Q: Which surface of the target, an N-acetyltransferase from a Rhodospirillaceae bacterium, does this antibody Fv cover?
Target: MDDTTIRVINDDTVVIANDNTTIGYATFEKASGTLSYIFVNPAFRRRGYGARLLAASEKEAKKPLKPAEPISPLGRKFFSIIAKV
Starting Fv: VH: DVQLQESGPSLVKPSQTLSLTCSVTGDSITNWMWSWIRKFPGNRLEYMGFVNPNGRTYYNPSLKSRISITRDTSKNQYYLDLNSVTTEDTATYYCANFFDPYWGQGTLVTVSA VL: DIVLTQSPATLSVTPGNSVSLSCRASQSISSNLHWYQQKSHESPRLLIKYASIRLSGIPSRFSGSGSGTDFTLSINSVETEDFGMYFCQQLKSSNRTFGGGTKLEIK

Here is the predicted structure of the unmutated complex.
Amino acid sequence: MDDTTIRVINDDTVVIANDNTTIGYATFEKASGTLSYIFVNPAFRRRGYGARLLAASEKEAKKPLKPAEPISPLGRKFFSIIAKV
Amino acid sequence: DVQLQESGPSLVKPSQTLSLTCSVTGDSITNWMWSWIRKFPGNRLEYMGFVNPNGRTYYNPSLKSRISITRDTSKNQYYLDLNSVTTEDTATYYCANFFDPYWGQGTLVTVSA
Amino acid sequence: DIVLTQSPATLSVTPGNSVSLSCRASQSISSNLHWYQQKSHESPRLLIKYASIRLSGIPSRFSGSGSGTDFTLSINSVETEDFGMYFCQQLKSSNRTFGGGTKLEIK
Repeated sequence: MDDTTIRVINDDTVVIANDNTTIGYATFEKASGTLSYIFVNPAFRRRGYGARLLAASEKEAKKPLKPAEPISPLGRKFFSIIAKV
Repeated sequence: DVQLQESGPSLVKPSQTLSLTCSVTGDSITNWMWSWIRKFPGNRLEYMGFVNPNGRTYYNPSLKSRISITRDTSKNQYYLDLNSVTTEDTATYYCANFFDPYWGQGTLVTVSA
Repeated sequence: DIVLTQSPATLSVTPGNSVSLSCRASQSISSNLHWYQQKSHESPRLLIKYASIRLSGIPSRFSGSGSGTDFTLSINSVETEDFGMYFCQQLKSSNRTFGGGTKLEIK
């Protein structure tokens, strides 16, 4: 089944991992309501992990999150796609 | 296979800056968080800080005024600078990957006149 | 700061016997605890992540348990290669901290 777990570490970081490796993580700043960074291991991309990281970060922050400035063009595209869902 | 290797001087005089390099192979340092940790004589470990993939850093508050962690992504290296060292900074210094179990071999730095 | 207190400081054991090492956190860290082994002249080796997940390649005689503030590393049937230092580390806060360590030595 789904062997993945979601954990909150460092007070501000959501991690999705299985028993063998870290699949991805995101960092957020609760006070400013921003997602500072998001990464998904290339081997696990386009499987919804980015959306899961954002949702878990917003749950932990208890508010919607927007990308921190400055943000990469790829990060900007990611937020654009996720925001439409 | 990710490998980390510390390099730098083994002897530093008090009041100088301790500067170390971590060379990373097998993955890009822009993908993960990367740490510096040190082990004092007497087997006490201290987490010194880390650098995020976007270049932002966290520093242990006890070191915040003296520590700097930087990187050169073109060389796939990250660095430790520790200013104004004293003999209490004598330790084995490790670089490490924050999420996966990769540590360098460690380098002993002695601070002595 | 989250303080991790390891006990005992030294544990003397005859190979073949089983032991348990304690790590207690000054506040709840959920399951955000790693266990490391360090032998003389070696780098720390991650054994257990997130309190209970044994890394690939770590012998099954090592196991971790606990959550919140009380954590245990168990070694079933200690082997001579297991002697050395054991450290816990918390990942709950960005000011990560280590425990003071337990030295596992031959009796």

A: It covers strands bearing I9, V15, Y25, Y37 and F39, along with polar loops around N10, D11 and D19. Numbering is sequential along each chain; binder residues are marked VH or VL, and unmarked residues belong to the target. Nothing here has been made or assayed, so structures and outcomes alike are predictions.

Q: With the starting Fv as the reference, what comes of VH P53A and N54L with VL I29V and S93T?

A: The calculation favors them, and this becomes the reference. VH A53 gives up proline's packing on Y25 but keeps Y37, which VH L54 now packs against too. The VL substitutions make little or no contact, while VH D100 gains a hydrogen bond to T21. Leucine plausibly suits the aromatic ring, though no substitution is isolated.

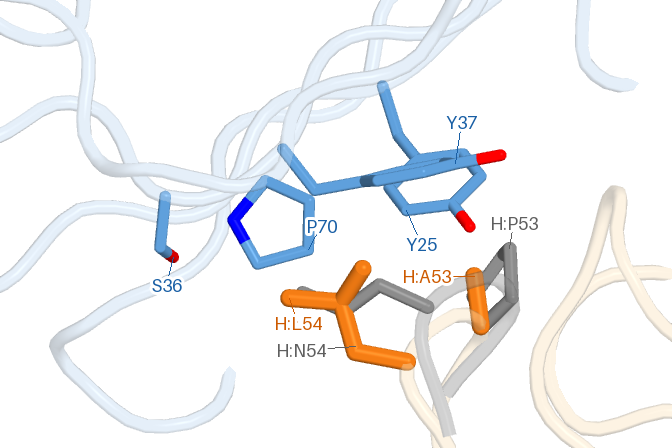
VH P53A and N54L near Y25, S36 and Y37, with old side chains gray, new ones orange and target residues blue. The close-ups each come from a single predicted structure, whose polar contacts are dashed; the description keeps to bonds found in a majority of the models.

Q: And VL L91R?

A: It scores above the reference and replaces it. Either residue makes a backbone hydrogen bond with N10. Elsewhere, VH N31 gains a hydrogen bond to Y37 and VL Y50 packs on I9, but other contacts lapse, leaving the cause unclear.

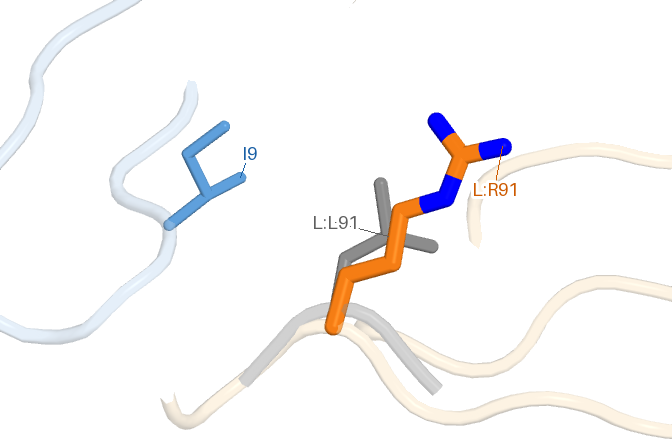
VL L91R beside I9.

Q: What about VH N31F?

A: It is predicted to bind far worse and is dropped. Phenylalanine keeps the backbone hydrogen bond to Y25 and the packing on F39, but cannot supply asparagine's hydrogen bond to Y37. That alone may not explain so large a decline.

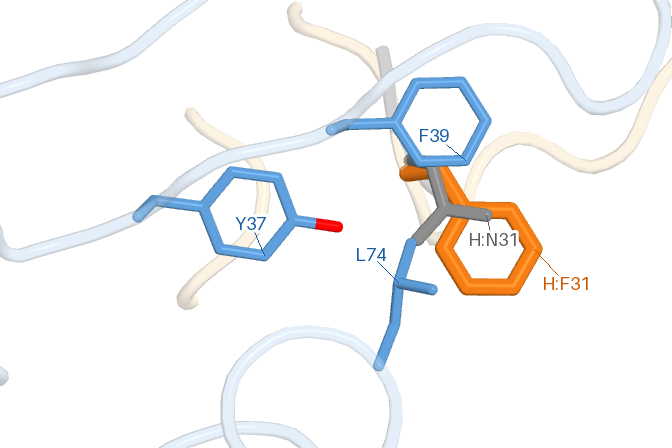
VH N31F with Y37, F39 and L74.

Q: How does VL I53V with R91L and R96Q fare?

A: This step is expected to give a stronger binder and becomes the reference. The restored VL L91 packs on I9, VL V53 rests against D19, and VL Q96 only grazes N10. Added packing may outweigh losing the VL K92 salt bridge to D11 and the VH N31 bond to Y37. Since arginine was favored earlier, leucine cannot take the credit alone.

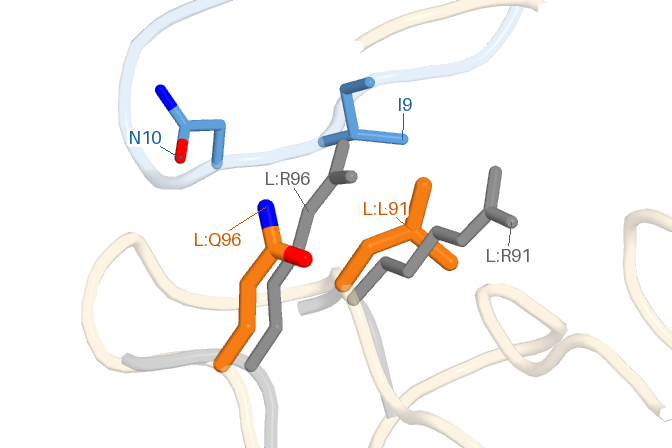
VL R91L and R96Q near I9 and N10.

Q: What happens with VL N32S, S56P, K92G and T93P?

A: They score far below the reference, which stays. The variant cannot be placed reliably. In the reference, VL N32 bonds to the V8 backbone, VL K92 pairs backbones with N10 and D11, VL T93 touches D11, and VL S56 skims N20. Flexible glycine beside rigid proline might distort that pairing.

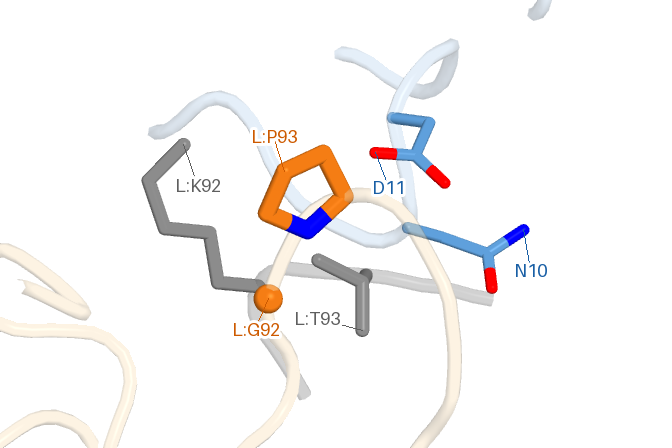
VL K92G and T93P near N10 and D11, laid onto the reference pose.

Q: And VH F99Y?

A: The calculation strongly disfavors it, so phenylalanine stays. Its ring nestles among I9, T13, V15, T22 and Y25, whereas tyrosine yields no trustworthy pose. The extra hydroxyl probably lacks room or a partner in this largely nonpolar pocket.

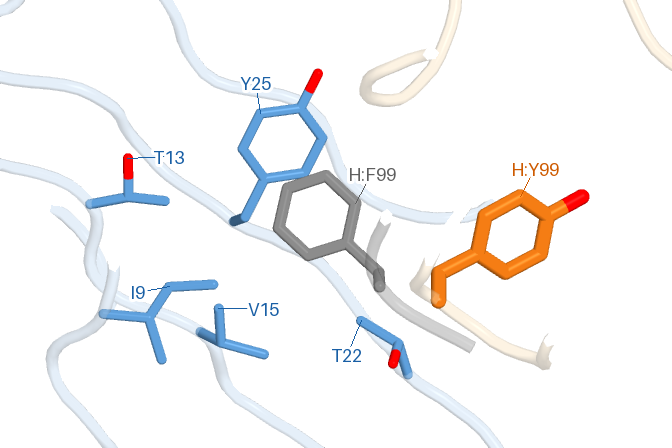
VH F99Y among I9, T13, V15, T22 and Y25.

Q: What of VH N31W, F50K and F98Y with VL T93N?

A: This variant is predicted to bind worse and is set aside. VH W31 reaches P42 and VH Y98 adds a hydrogen bond to N10, but VH K50 and VL N93 loosen contact with N10 and D11, respectively. Backbone bonds from VL L91 to N10 and VL K92 to D11 disappear, perhaps costing more than the regained D11 salt bridge repays.

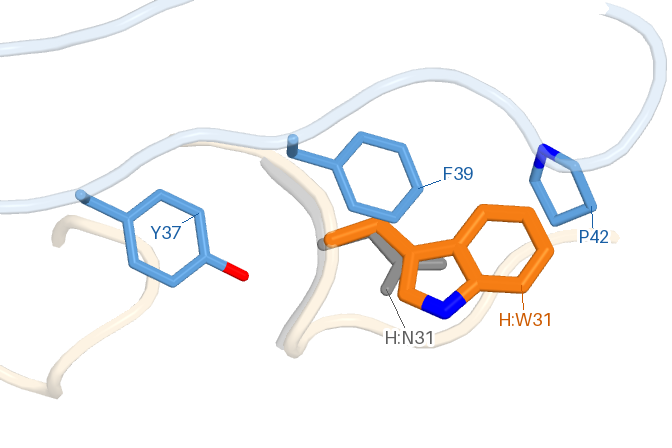
VH N31W with Y37, F39 and P42.

Q: How about VH W32I and D100S with VL Y50V and T93R?

A: A much weaker binder is expected, and the reference holds. With no dependable pose, only the old contacts offer clues: VH W32 spans T22, Y25 and F39, VH D100 hydrogen-bonds to T21 and T22, and VL Y50 lies against R7. Smaller residues may fall short, while VL R93 has an unknown effect near D11.

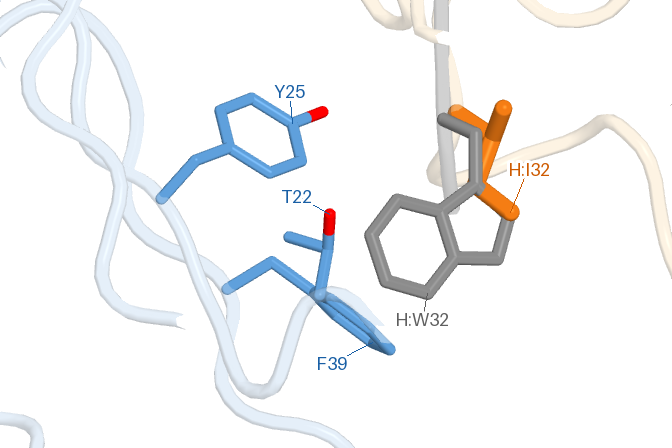
VH W32I near T22, Y25 and F39, laid onto the reference pose.

Q: And VH N31I, W32R and A53W?

A: They score far below the reference and are discarded. Their placement is uncertain, but all alter residues facing Y25, Y37 or F39. Arginine puts charge where tryptophan lay on aromatic rings, and VH W53 may crowd Y37.

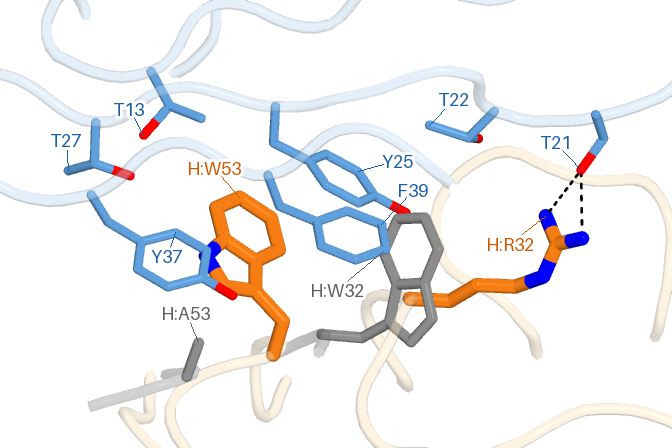
VH W32R and A53W with target residues including Y25, Y37 and F39.

Q: What does VH F99L do alongside VL V53A, T93Y and S94D?

A: Binding is predicted to be far worse, so none is kept. No reliable pose emerges. Leucine may underfill the pocket by I9 and V15, and alanine offers D19 less surface. Beside acidic D11, tyrosine adds bulk and aspartate replaces a hydrogen-bonding serine with a like charge.

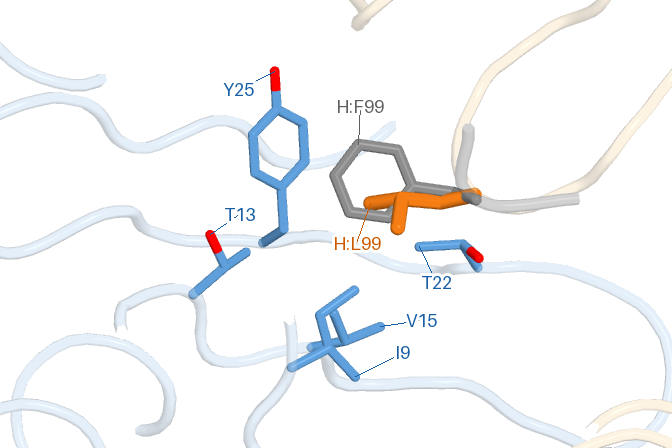
VH F99L among I9, T13, V15, T22 and Y25.

Q: How do VH F50N and VL Y50D and T93S compare?

A: They are heavily disfavored by the calculation and dropped. VL D50 keeps contact with R7 and adds a salt bridge, but VH N50 loses N10 and VL S93 merely brushes N10 and D11. The charge pair apparently cannot offset the lost packing.

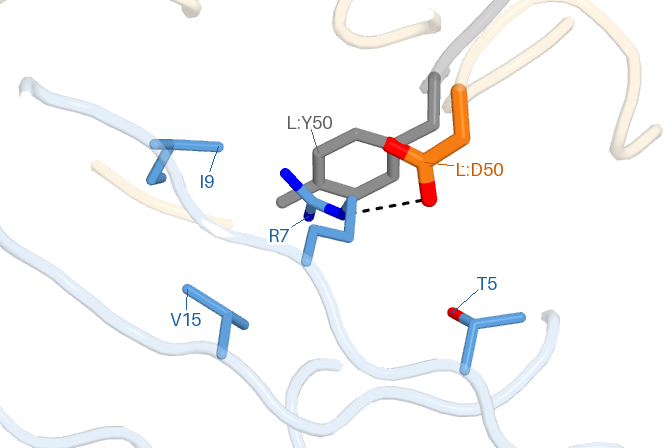
VL Y50D with T5, R7, I9 and V15.

Q: What about VH A53Y with VL N32L and S94L?

A: The reference stays, as this scores far below it. The pose is unresolved, but leucine side chains cannot reproduce the hydrogen bonds from VL N32 to V8 or VL S94 to D11. Tyrosine may also be too large beside Y37.

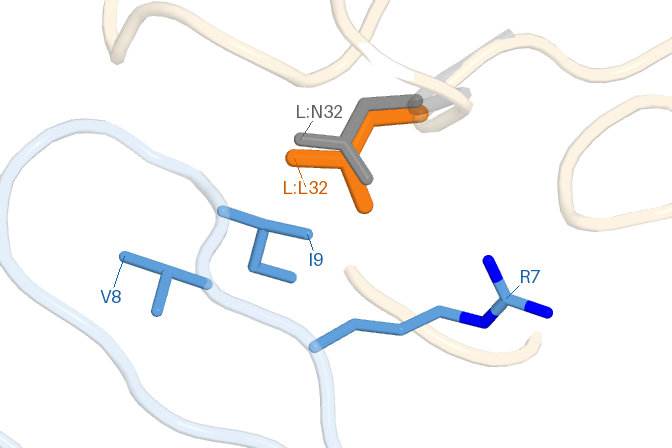
VL N32L near R7, V8 and I9, laid onto the reference pose.

Q: And VL K92R?

A: It scores about level with the reference, which keeps lysine. Both residues bond to N10 and D11 through the backbone, which probably explains why this conservative substitution matters little.

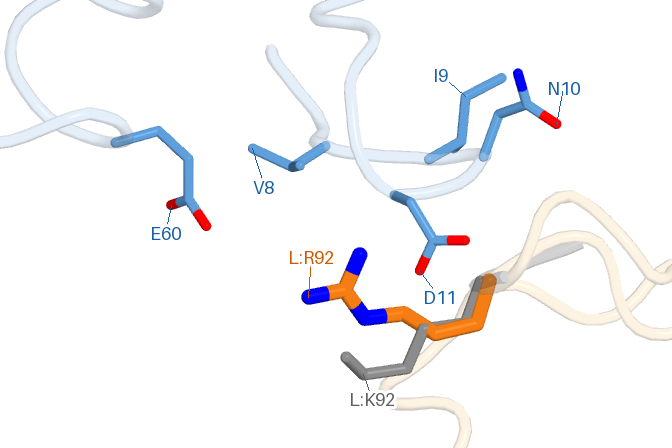
VL K92R with V8, I9, N10, D11 and E60.

Q: What follows from VH W32L, F50G and D100G?

A: The variant is expected to be a far weaker binder and is not kept. VH L32 retains only a faint touch on Y25, while the glycines lose N10, T21 and T22. New contacts from VH Y58 to D12 and VL S94 to N10 seem inadequate compensation.

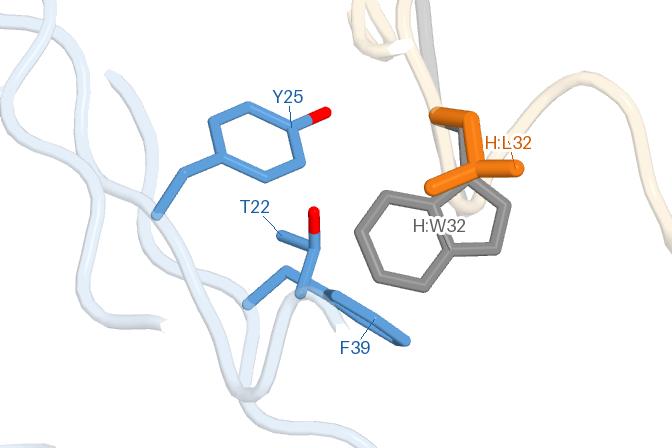
VH W32L near T22, Y25 and F39.

Q: What about the framework substitution VL K49Y?

A: It is predicted to bind much worse, so lysine remains. Lysine packs on D19 and donates hydrogen bonds to the N18 and D19 backbone. Tyrosine gives no credible pose, perhaps because its rigid, neutral ring cannot mimic that flexible, charged donor.

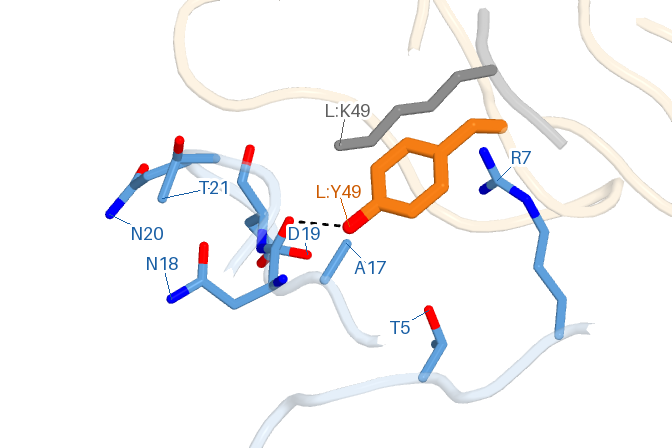
VL K49Y with target residues including N18, D19 and N20.

Q: And VH F98R with VL N32P and Y50I?

A: The calculation strongly disfavors this set, leaving the reference unchanged. Its pose is in doubt. It removes aromatic rings from beside N10 and R7, along with the amide that bonds to V8, and any of these losses could matter.

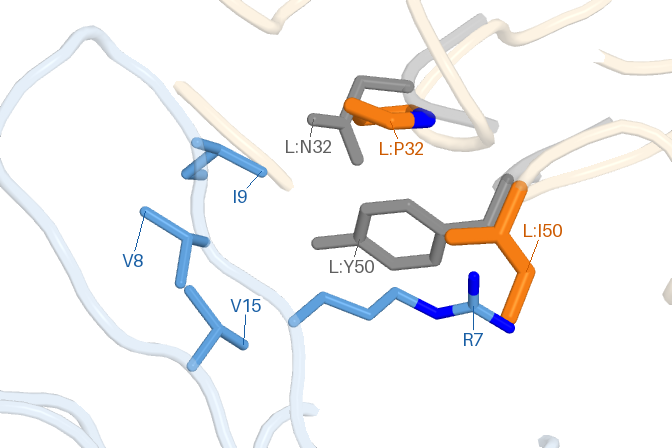
VL Y50I and N32P near R7, V8, I9 and V15, laid onto the reference pose.

Q: How does VL K49S fare?

A: It scores far below the reference and is dropped. Serine loses steady contact with the target, and VH D100 stops packing on T21 and T22. With both a small and an aromatic replacement disfavored, lysine's reach and charge seem to matter.

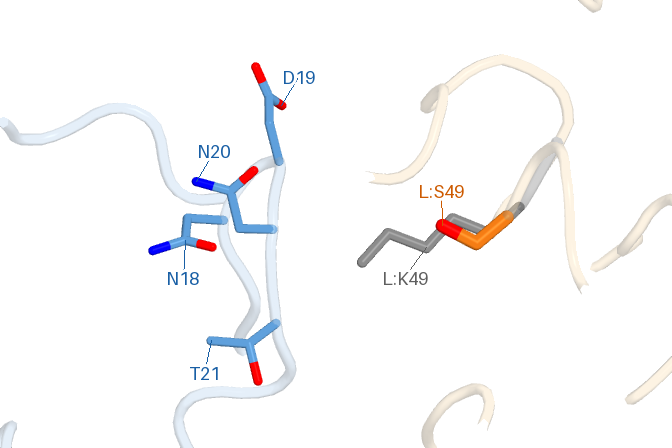
VL K49S with N18, D19, N20 and T21.

Q: Which design is best overall?

A: The reference from the fourth step is predicted to bind far better than the starting Fv, with moderate confidence in its interface. It carries VH P53A and N54L and VL I29V, I53V, S93T and R96Q.
Final Fv: VH: DVQLQESGPSLVKPSQTLSLTCSVTGDSITNWMWSWIRKFPGNRLEYMGFVNALGRTYYNPSLKSRISITRDTSKNQYYLDLNSVTTEDTATYYCANFFDPYWGQGTLVTVSA VL: DIVLTQSPATLSVTPGNSVSLSCRASQSVSSNLHWYQQKSHESPRLLIKYASVRLSGIPSRFSGSGSGTDFTLSINSVETEDFGMYFCQQLKTSNQTFGGGTKLEIK

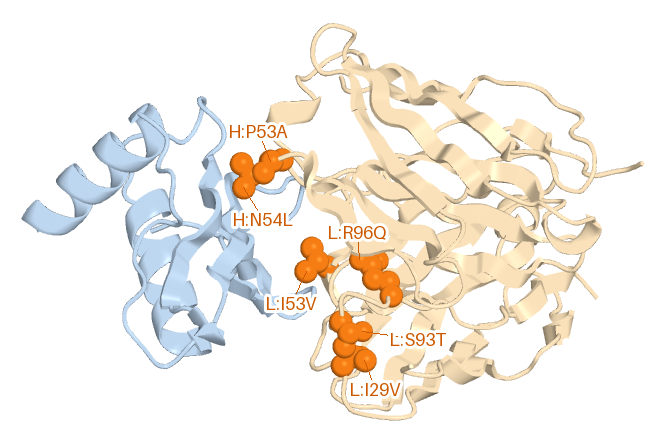
The final complex, with the target pale blue, the binder pale orange and side chains differing from the start as orange spheres.

Q: What does this target want from a binder?

A: The predictions favor phenylalanine at VH 99, in the pocket by I9, V15 and Y25, and lysine at VL 49, reaching the N18 and D19 backbone. Single substitutions support both, and favor asparagine over phenylalanine at VH 31. Backbone pairing with N10 and D11 persists with leucine or arginine at VL 91 and lysine or arginine at VL 92.

Combined substitutions suggest, less firmly, keeping aromatic rings at VH 32, 50 and 98 and VL 50, with small VH A53 and nonpolar VH L54 against Y37. They also support hydrogen-bonding side chains at VH D100, VL N32 and VL S94. The predictions argue against adding a hydroxyl at VH 99, shrinking the aromatic contacts, or giving up packing and backbone bonds for a salt bridge.